The target is a bacterial glyoxalase/bleomycin resistance/extradiol dioxygenase family protein.

Target sequence: MSRLNYVELPVRDVAAAQSFYEAAFGWTMTAFGPTYAATLTGDTDVGLQGDPAEATKAPLPVIEVDDLEAALSAVDQAGGTLTRPIFTFPGGRRFQFLDPAATRSPPSNRSRIRRAEQSTPAAQPPGSLS

Starting minibinder: QLVDVVEPNPEGLDEILDEDFKRRVFDDPSITREEALRLFIEKWGRALEEMGYSPGQPAFWLAKFFLARFDEEQARQ

This is the structural model for those sequences.
């Protein structure tokens, strides 16, 4: 069983971002040091990451699962790319991956046209193998 | 898209929540969620510093898991 537990937003200025979401949407956010704030609703929560060494380039979704090894295996079989293997942190264990739709174009920057041609499903390799 | 996957560990909370703290927080039916959080952050912030962690995301995660536990315990009352 899985659910969206949290989304972490990269921000340049946590205090300004916190003020914005409080003013616009009435969110109550708790500060955890000068560079981190988050909601603590008990449901899906949102965090503001202001430390440039820790912030991602885009919002970071966090999926909660009951069985981390099973989730890792399922992600791998579905074509995800592991970026951080399972590690322990206070309160639990986690890993990180890139989904296959978010992976940068394969290193074939010779042509997007060629990549599109390769992904055409009707074009089986000339071997006519089934 | 970069994605984290997390498995909460309630046993890790038991290592942090000593018996005196649990009595103060779980045995008092009048304690508010806000006060329980304040007490947890006060105690937790010191433990994180002693373990070498700075405030930030790790402190948030422990607070989030603590409040999940608090909500369950209050619902049992």
């Amino acid at each position: 069983m899985s659910r969206l537990n949290y989304v972490e937003l990269p921000v340049r200025d946590v205090a300004a971002a916190q003020s914005f979401y409080e003013a616009a949407f009435g969110w109550t956010m708790t500060a955890f040091g000068p560079t981190y704030a988050a909601t603590l609703t008990g449901d899906t929560d949102v965090g503001l990451q202001g430390d440039p060494a820790e912030a991602t380039k885009a919002p970071l979704p966090v999926i909660e699962v009951d069985d981390l090894e099973a989730a890792l295996s399922a992600v791998d079989q579905a074509g995800g790319t592991l970026t951080r293997p399972i590690f322990t942190f206070p309160g639990g264990r986690r890993f990180q991956f890139l989904d296959p739709a978010a992976t940068r174009s394969p290193p074939s920057n010779r042509s997007r046209i060629r990549r599109a041609e390769q992904s055409t499903p009707a074009a089986q390799p000339p071997g006519s193998l089934s | 898209q970069l994605v984290d996957v997390v498995e909460p560990n309630p046993e890790g909370l038991d290592e942090i929540l000593d018996e005196d703290f649990k009595r103060r927080v779980f045995d008092d039916p009048s304690i508010t969620r806000e006060e329980a959080l304040r007490l947890f952050i006060e105690k937790w912030g010191r433990a994180l510093e002693e373990m070498g962690y700075s405030p930030g995301q790790p402190a948030f995660w422990l607070a989030k898991f603590f409040l999940a536990r608090f909500d369950e315990e209050q619902a049992r009352q």

Every structure and binding outcome described here comes from computational prediction, not from measurement.

## Trial 1: Glu7Phe

Glu7, on the binder's strand, forms a salt bridge with the target's Arg93 and contacts its Leu68, but lies near its negatively charged Asp67 and Glu69. What happens when Glu7Phe removes the charge?

Result: The ranking hardly moves, and the starting design stays. Phe7 rests against target Asp66 and Leu68 and keeps the backbone hydrogen bond to Arg93. Relief from repulsion may offset the lost salt bridge.

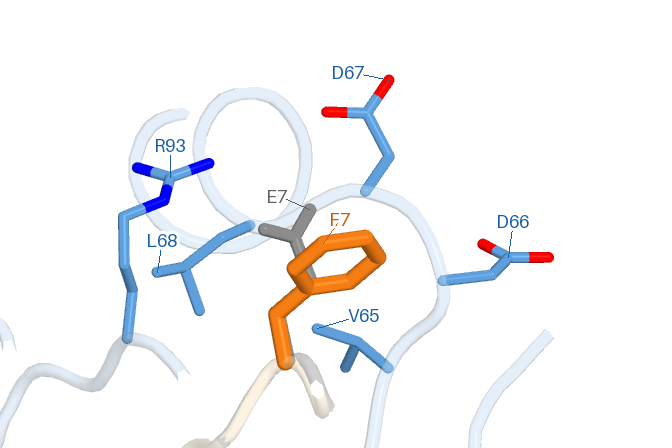
Glu7Phe, with the old side chain in gray, the new one in orange and target residues, including Asp66, Leu68 and Arg93, in blue. Here and below, any dashes link polar atoms that lie close in one sampled model; the text follows the consensus of the predictions, so the two can differ.

## Trial 2: Trp61Phe

In the binder's fourth helix, Trp61 lies against target Asn5, Tyr6, Val62 and Phe89. How does a smaller aromatic group fare, through Trp61Phe?

Result: Predicted affinity increases, and the substitution is kept. Phe61 touches target Tyr6, Phe89 and Gly91, while binder Leu48 gains contact with target Pro90. The smaller ring may let the helices settle more comfortably on this surface.

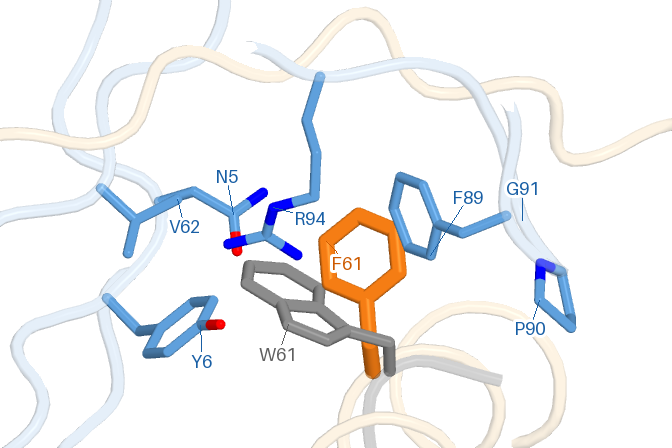
Trp61Phe among target residues including Asn5, Tyr6, Val62, Phe89 and Gly91.

## Trial 3: Val5Phe

The strand's Val5 points into a hydrophobic pocket formed by target Val65, Leu68, Phe95 and Phe97. What does the extra bulk of Val5Phe do?

Result: This variant ranks worse than the best design so far and is dropped. The ring reaches target Ile63, Ala71 and Val75 but loses Leu68. Reaching farther need not mean fitting better: compact, beta-branched valine probably suits both the pocket and the strand.

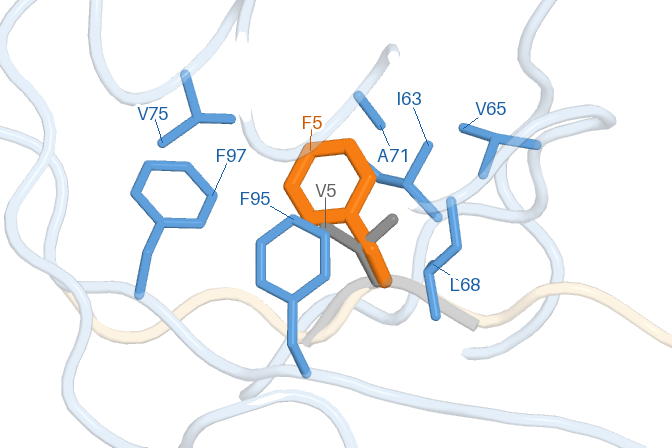
Val5Phe with target Ile63, Val65, Leu68, Ala71, Val75, Phe95 and Phe97.

## Trial 4: Trp44Met

Trp44, in the binder's third helix, makes no consistent contact with the target. What follows when Trp44Met swaps its rigid rings for a flexible chain?

Result: The predicted effect is positive, so Met44 is carried forward. It has no lasting target contact either, although binder Leu62 now meets target Gly91. A change in the binder's internal packing is possible, but direct contacts do not explain the gain.

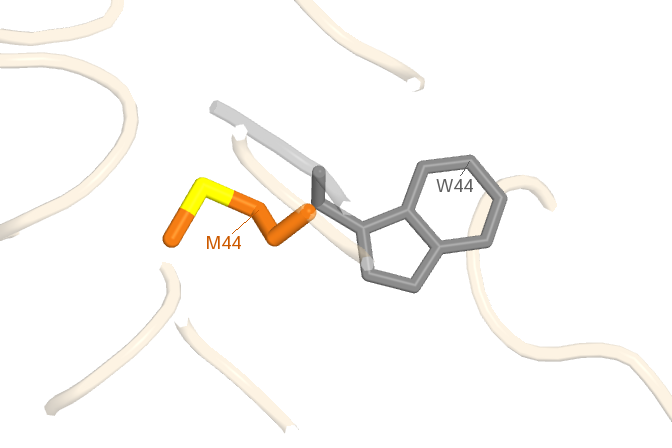
Trp44Met, with no target residue near enough to be drawn.

## Trial 5: Val6Tyr

Binder Val6 pairs its backbone with target Ile63 and Val65 and touches Val62, Glu64, Phe89 and Arg94. How is the large, hydroxyl-bearing ring of Val6Tyr received?

Result: The two designs come out about level, and valine stays. Tyr6 hydrogen-bonds to the backbone of target Gly91, but binder Phe60 loses contact with target Phe32 and Tyr36. Such gains and losses may cancel.

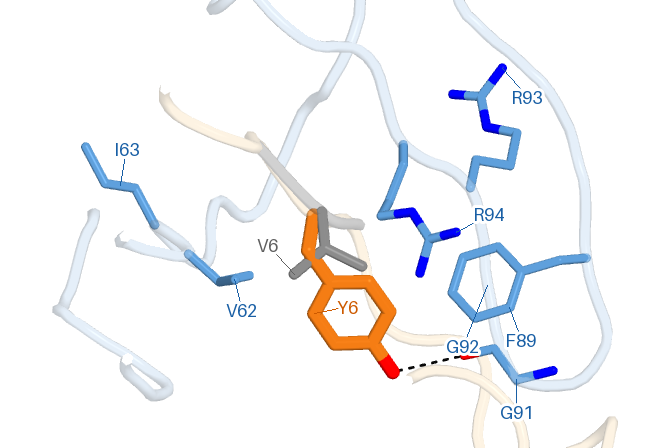
Val6Tyr beside target residues including Val62, Phe89, Gly91 and Arg94.

## Trial 6: Ala59Lys

Ala59, in the binder's fourth helix, sits against target Phe32. What comes of placing a long, charged side chain here with Ala59Lys?

Result: The variant underperforms in silico and is set aside. Lys59 still touches Phe32 but finds no charged partner on the target, and binder Asp4 loses its hydrogen bond to target Gln96. Crowding a charge against a nonpolar patch may be costly.

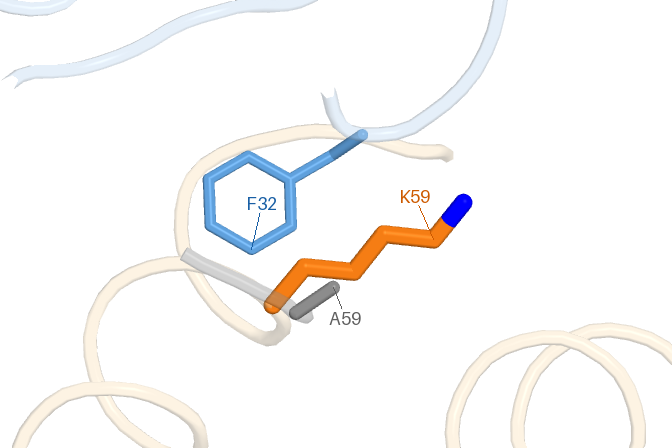
Ala59Lys next to target Phe32.

## Trial 7: Phe61Gly

Binder Phe61 contacts target Tyr6, Phe89 and Gly91. What if Phe61Gly removes the side chain altogether?

Result: Predicted affinity decreases, so phenylalanine remains. Gly61 has no stable contact with the target, and binder Lys64 loses its hydrogen bond to the backbone of target Asp43. Glycine probably leaves a gap and may also loosen the helix.

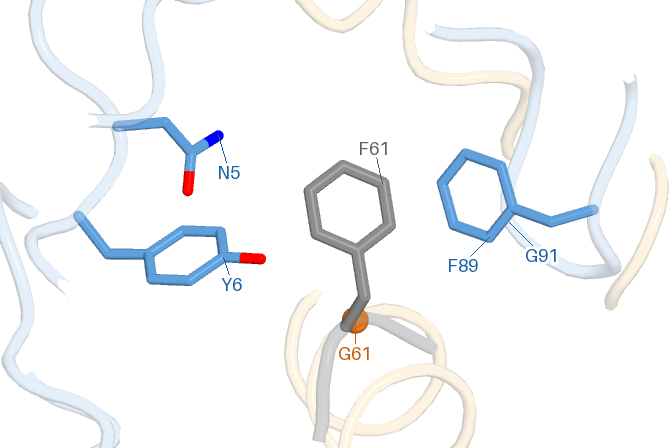
Phe61Gly with target Asn5, Tyr6, Phe89 and Gly91.

## Trial 8: Leu62Ile

Next along that helix, binder Leu62 leans on the target loop at Pro90 and Gly91. Does moving the side chain's branch point, with Leu62Ile, matter?

Result: The predicted effect is neutral, and leucine is retained. Ile62 touches the same residues, suggesting that either hydrophobic shape serves.

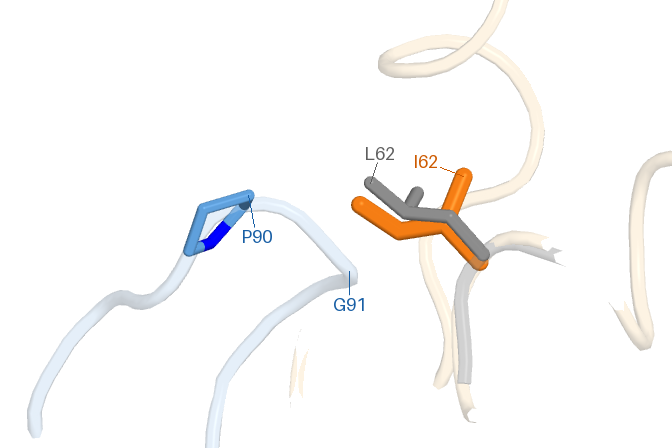
Leu62Ile beside target Pro90 and Gly91.

## Trial 9: Glu7Pro

Binder Glu7 holds target Arg93 through both a salt bridge and a backbone hydrogen bond. Proline has neither a charge nor a backbone NH, so how does Glu7Pro compare?

Result: It ranks about the same and is not adopted. Pro7 touches target Leu68 but loses both links to Arg93, while binder Pro8 and Pro10 gain contacts with target Asp66 and Gly91, respectively. This end of the strand seems able to adjust.

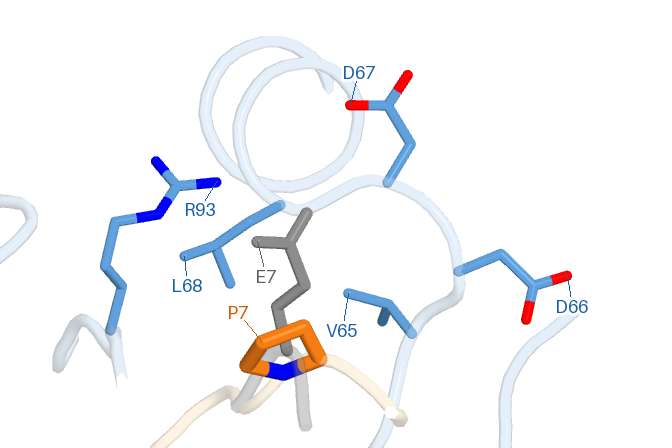
Glu7Pro with target Val65, Asp66, Asp67, Leu68 and Arg93.

## Trial 10: Gly12Phe

Gly12, in the binder's first helix, has no persistent contact with the target. What does adding an aromatic ring through Gly12Phe do?

Result: The variant comes out ahead in the prediction and becomes the best design so far. Phe12 reaches target Pro90, and binder Met44 now touches target Phe32. Aromatic rings often stack well on proline, which may explain the gain; replacing glycine could also steady the helix.

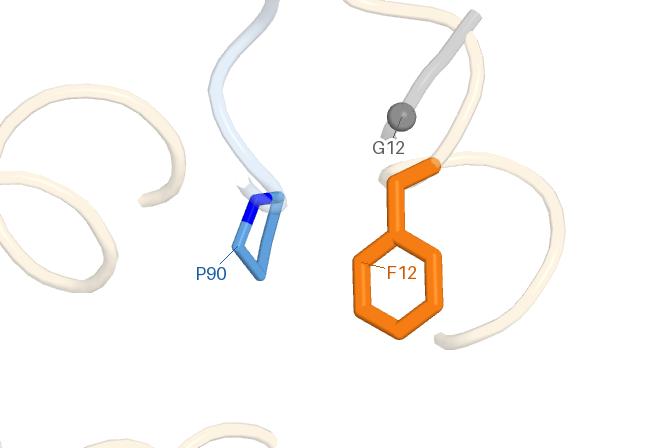
Gly12Phe next to target Pro90.

## Trial 11: Leu48Met

Leu48 also touches target Pro90, from the binder's third helix. How does an unbranched chain of similar size do in Leu48Met?

Result: The predicted effect is negative, and Leu48 stays. Methionine no longer holds the contact with Pro90. That loss seems to outweigh the hydrogen bonds that binder Gln57 gains to target Tyr6 and Arg94.

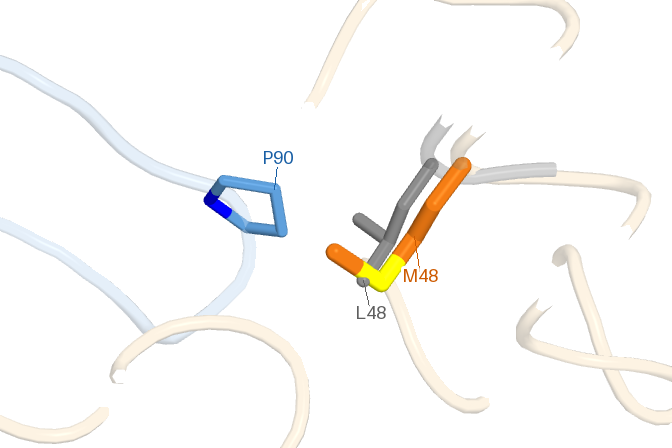
Leu48Met with target Pro90.

## Trial 12: Phe60Val

From the binder's fourth helix, Phe60 spreads across target Tyr6, Ala38, Leu40 and Asp45. What happens when Phe60Val shrinks it?

Result: Predicted affinity is essentially unchanged, so Phe60 is left in place. Val60 touches target Tyr6 and Tyr36, and binder Pro55 and Gln57 pick up contacts nearby, perhaps making up for the missing ring.

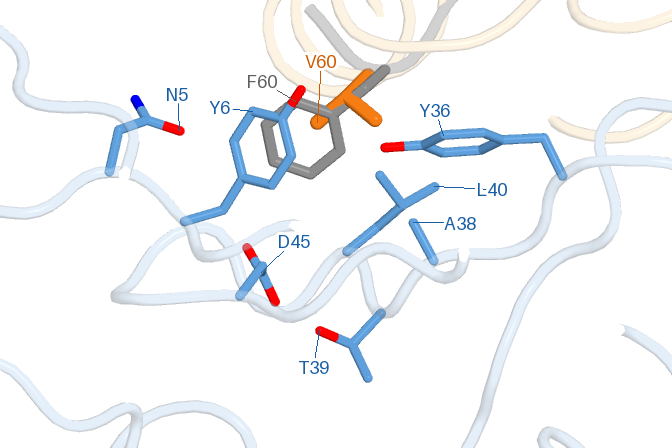
Phe60Val among target residues including Tyr6, Tyr36, Ala38, Leu40 and Asp45.

## Trial 13: Asp4Glu

Asp4, midway along the binder's strand, forms a salt bridge with target Arg94 and a hydrogen bond with Gln96, and touches Leu60 and Val62. What does Asp4Glu change by putting the same charge on a longer arm?

Result: Neither design pulls ahead in the prediction, and aspartate stays. Glu4 preserves these interactions and adds packing against Arg94 and Gln96. Either length apparently reaches the polar partners.

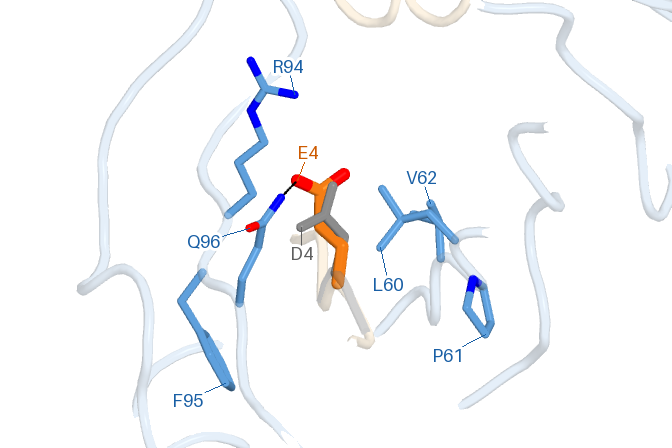
Asp4Glu with target residues including Leu60, Val62, Arg94 and Gln96.

## Trial 14: Phe61Ser

In the best design so far, binder Phe61 nestles against target Asn5, Tyr6 and Phe89. How does a small polar residue fare there, with Phe61Ser?

Result: It comes out behind in the prediction and is discarded. Ser61 keeps only the contact with Phe89. Taken with tryptophan and glycine, this suggests a site that needs filling and is better matched by one ring than by two.

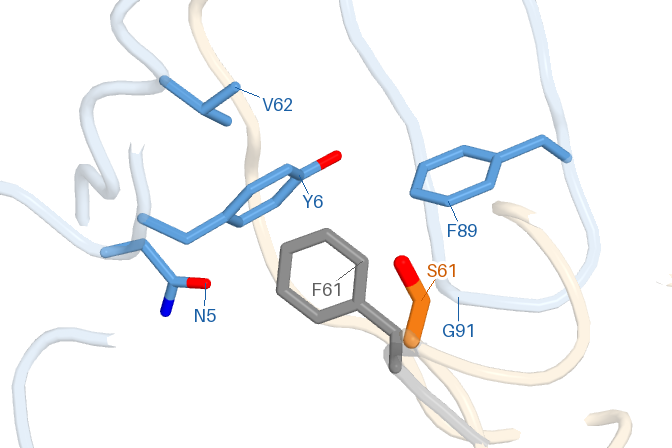
Phe61Ser with target Asn5, Tyr6, Val62, Phe89 and Gly91.

## Trial 15: Gln57Ile

Gln57 opens the binder's fourth helix and at this stage touches only target Tyr6. What is the effect of making it nonpolar with Gln57Ile?

Result: The substitution outperforms the best design so far in silico and is kept. Ile57 contacts target Tyr6, Phe89 and Arg94, and binder Pro55 gains target Tyr36. Glutamine's hydrogen bonds come and go between variants, so hydrophobic packing may suit these partly aromatic surroundings better.

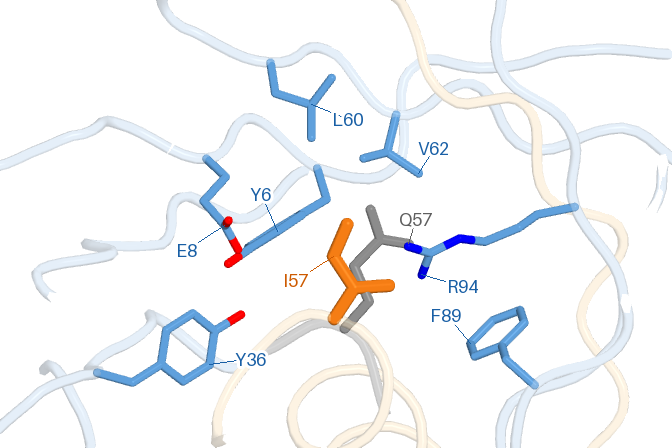
Gln57Ile among target residues including Tyr6, Tyr36, Phe89 and Arg94.

## Trial 16: Val3Leu

Binder Val3 lies against target Pro61, Ile63 and Phe97, pairing its backbone with the last. How does the strand take the longer side chain of Val3Leu?

Result: The ranking holds about steady, and valine remains. Leu3 trades target Ile63 for Asp99 with the backbone pairing intact, apparently an even exchange.

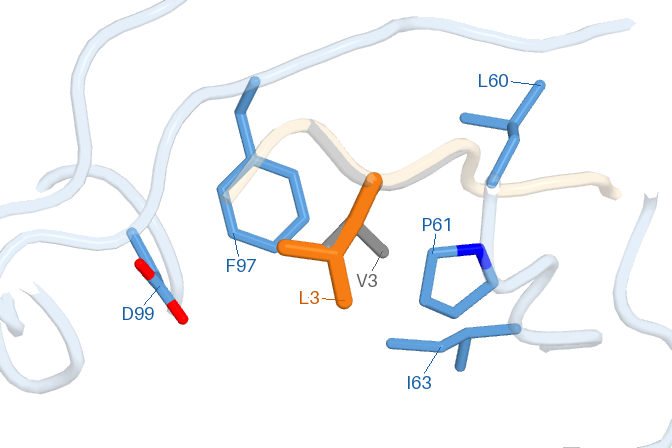
Val3Leu with target Leu60, Pro61, Ile63, Phe97 and Asp99.

## Trial 17: Asp4Glu

Binder Asp4 still bonds to target Arg94 and Gln96, but binder Ile57 now touches that arginine too. How does Asp4Glu behave in this setting?

Result: Again there is no clear change in predicted affinity, and Asp4 stays. Glu4 keeps both polar links and adds contact with target Leu60, while binder Ile57 loses target Tyr6. The site seems indifferent to the acid's length.

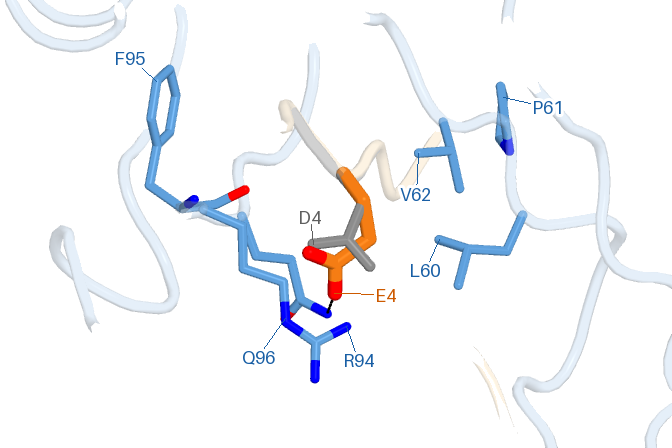
Asp4Glu beside target residues including Leu60, Arg94 and Gln96.

## Trial 18: Val3Phe

Back at binder Val3, the target neighbors are still Pro61, Ile63 and Phe97. What does a full aromatic ring do here, with Val3Phe?

Result: It performs about equally in silico and is not carried forward. Phe3 keeps those neighbors and adds target Asp99. This position appears more accommodating than position 5, though bulk earns nothing.

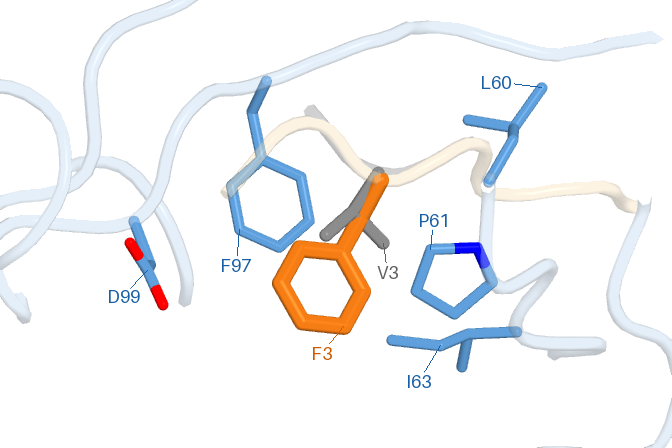
Val3Phe with target Leu60, Pro61, Ile63, Phe97 and Asp99.

## Trial 19: Glu7Thr

Binder Glu7 retains its salt bridge to target Arg93 and its contact with Leu68, close to the acidic Asp67 and Glu69. Where does the short, uncharged side chain of Glu7Thr land?

Result: It ranks alongside the best design so far, which stays as it is. Thr7 hydrogen-bonds to the backbone of target Val65 and keeps the backbone pairing with Arg93. As with phenylalanine and proline, the attraction and repulsion removed may roughly balance.

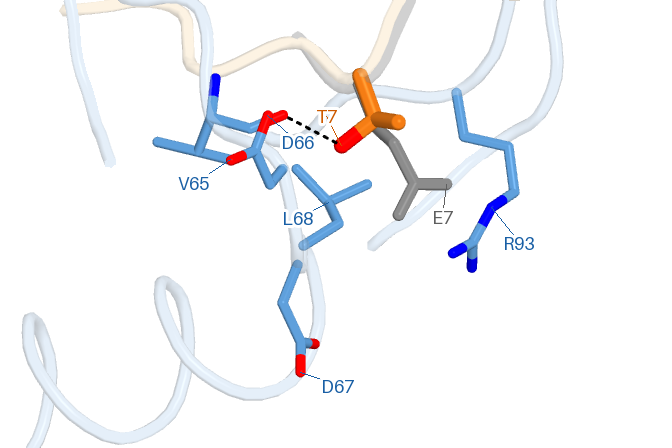
Glu7Thr with target Val65, Asp66, Asp67, Leu68 and Arg93.

## The final design

The best design overall carries Gly12Phe, Trp44Met, Gln57Ile and Trp61Phe. It ranks far better than the start, and its interface is predicted with confidence.

Final sequence: QLVDVVEPNPEFLDEILDEDFKRRVFDDPSITREEALRLFIEKMGRALEEMGYSPGIPAFFLAKFFLARFDEEQARQ

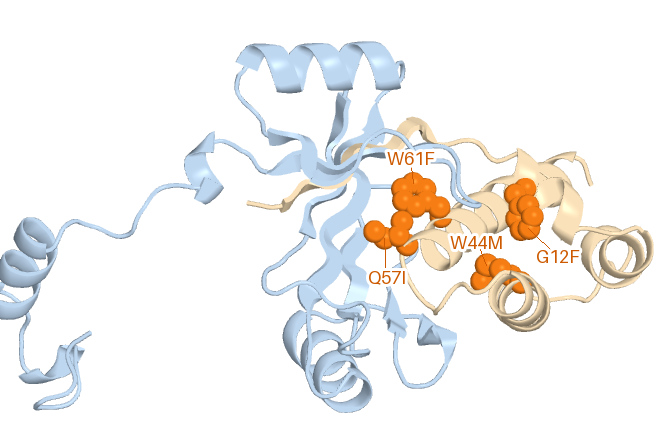
The whole final complex, with the target in pale blue, the binder in pale orange and the side chains that differ from the start as orange spheres.

## What does this target want from a binder?

The predictions favor a strand that pairs with the target's backbone on both sides, along target Pro61 to Val65 and Arg93 to Phe97. On that strand, compact valine is preferred to phenylalanine at position 5. Either acid at position 4 engages target Arg94 and Gln96, while positions 3, 6 and 7 tolerate the substitutions tried.

From the binder's helices, the predictions favor well-fitted hydrophobic side chains around the target loop bearing Phe89 and Pro90. Isoleucine at 57 and phenylalanine at 61 meet Phe89, while phenylalanine at 12, leucine at 48 and leucine or isoleucine at 62 meet Pro90. Methionine at 44 and alanine at 59 are favored beside target Phe32, and position 60 accepts phenylalanine or valine.

The choices to avoid, by these predictions, are an aromatic ring at binder position 5, lysine at 59, methionine at 48, tryptophan at 44 or 61, and a residue as small as glycine or serine at 61.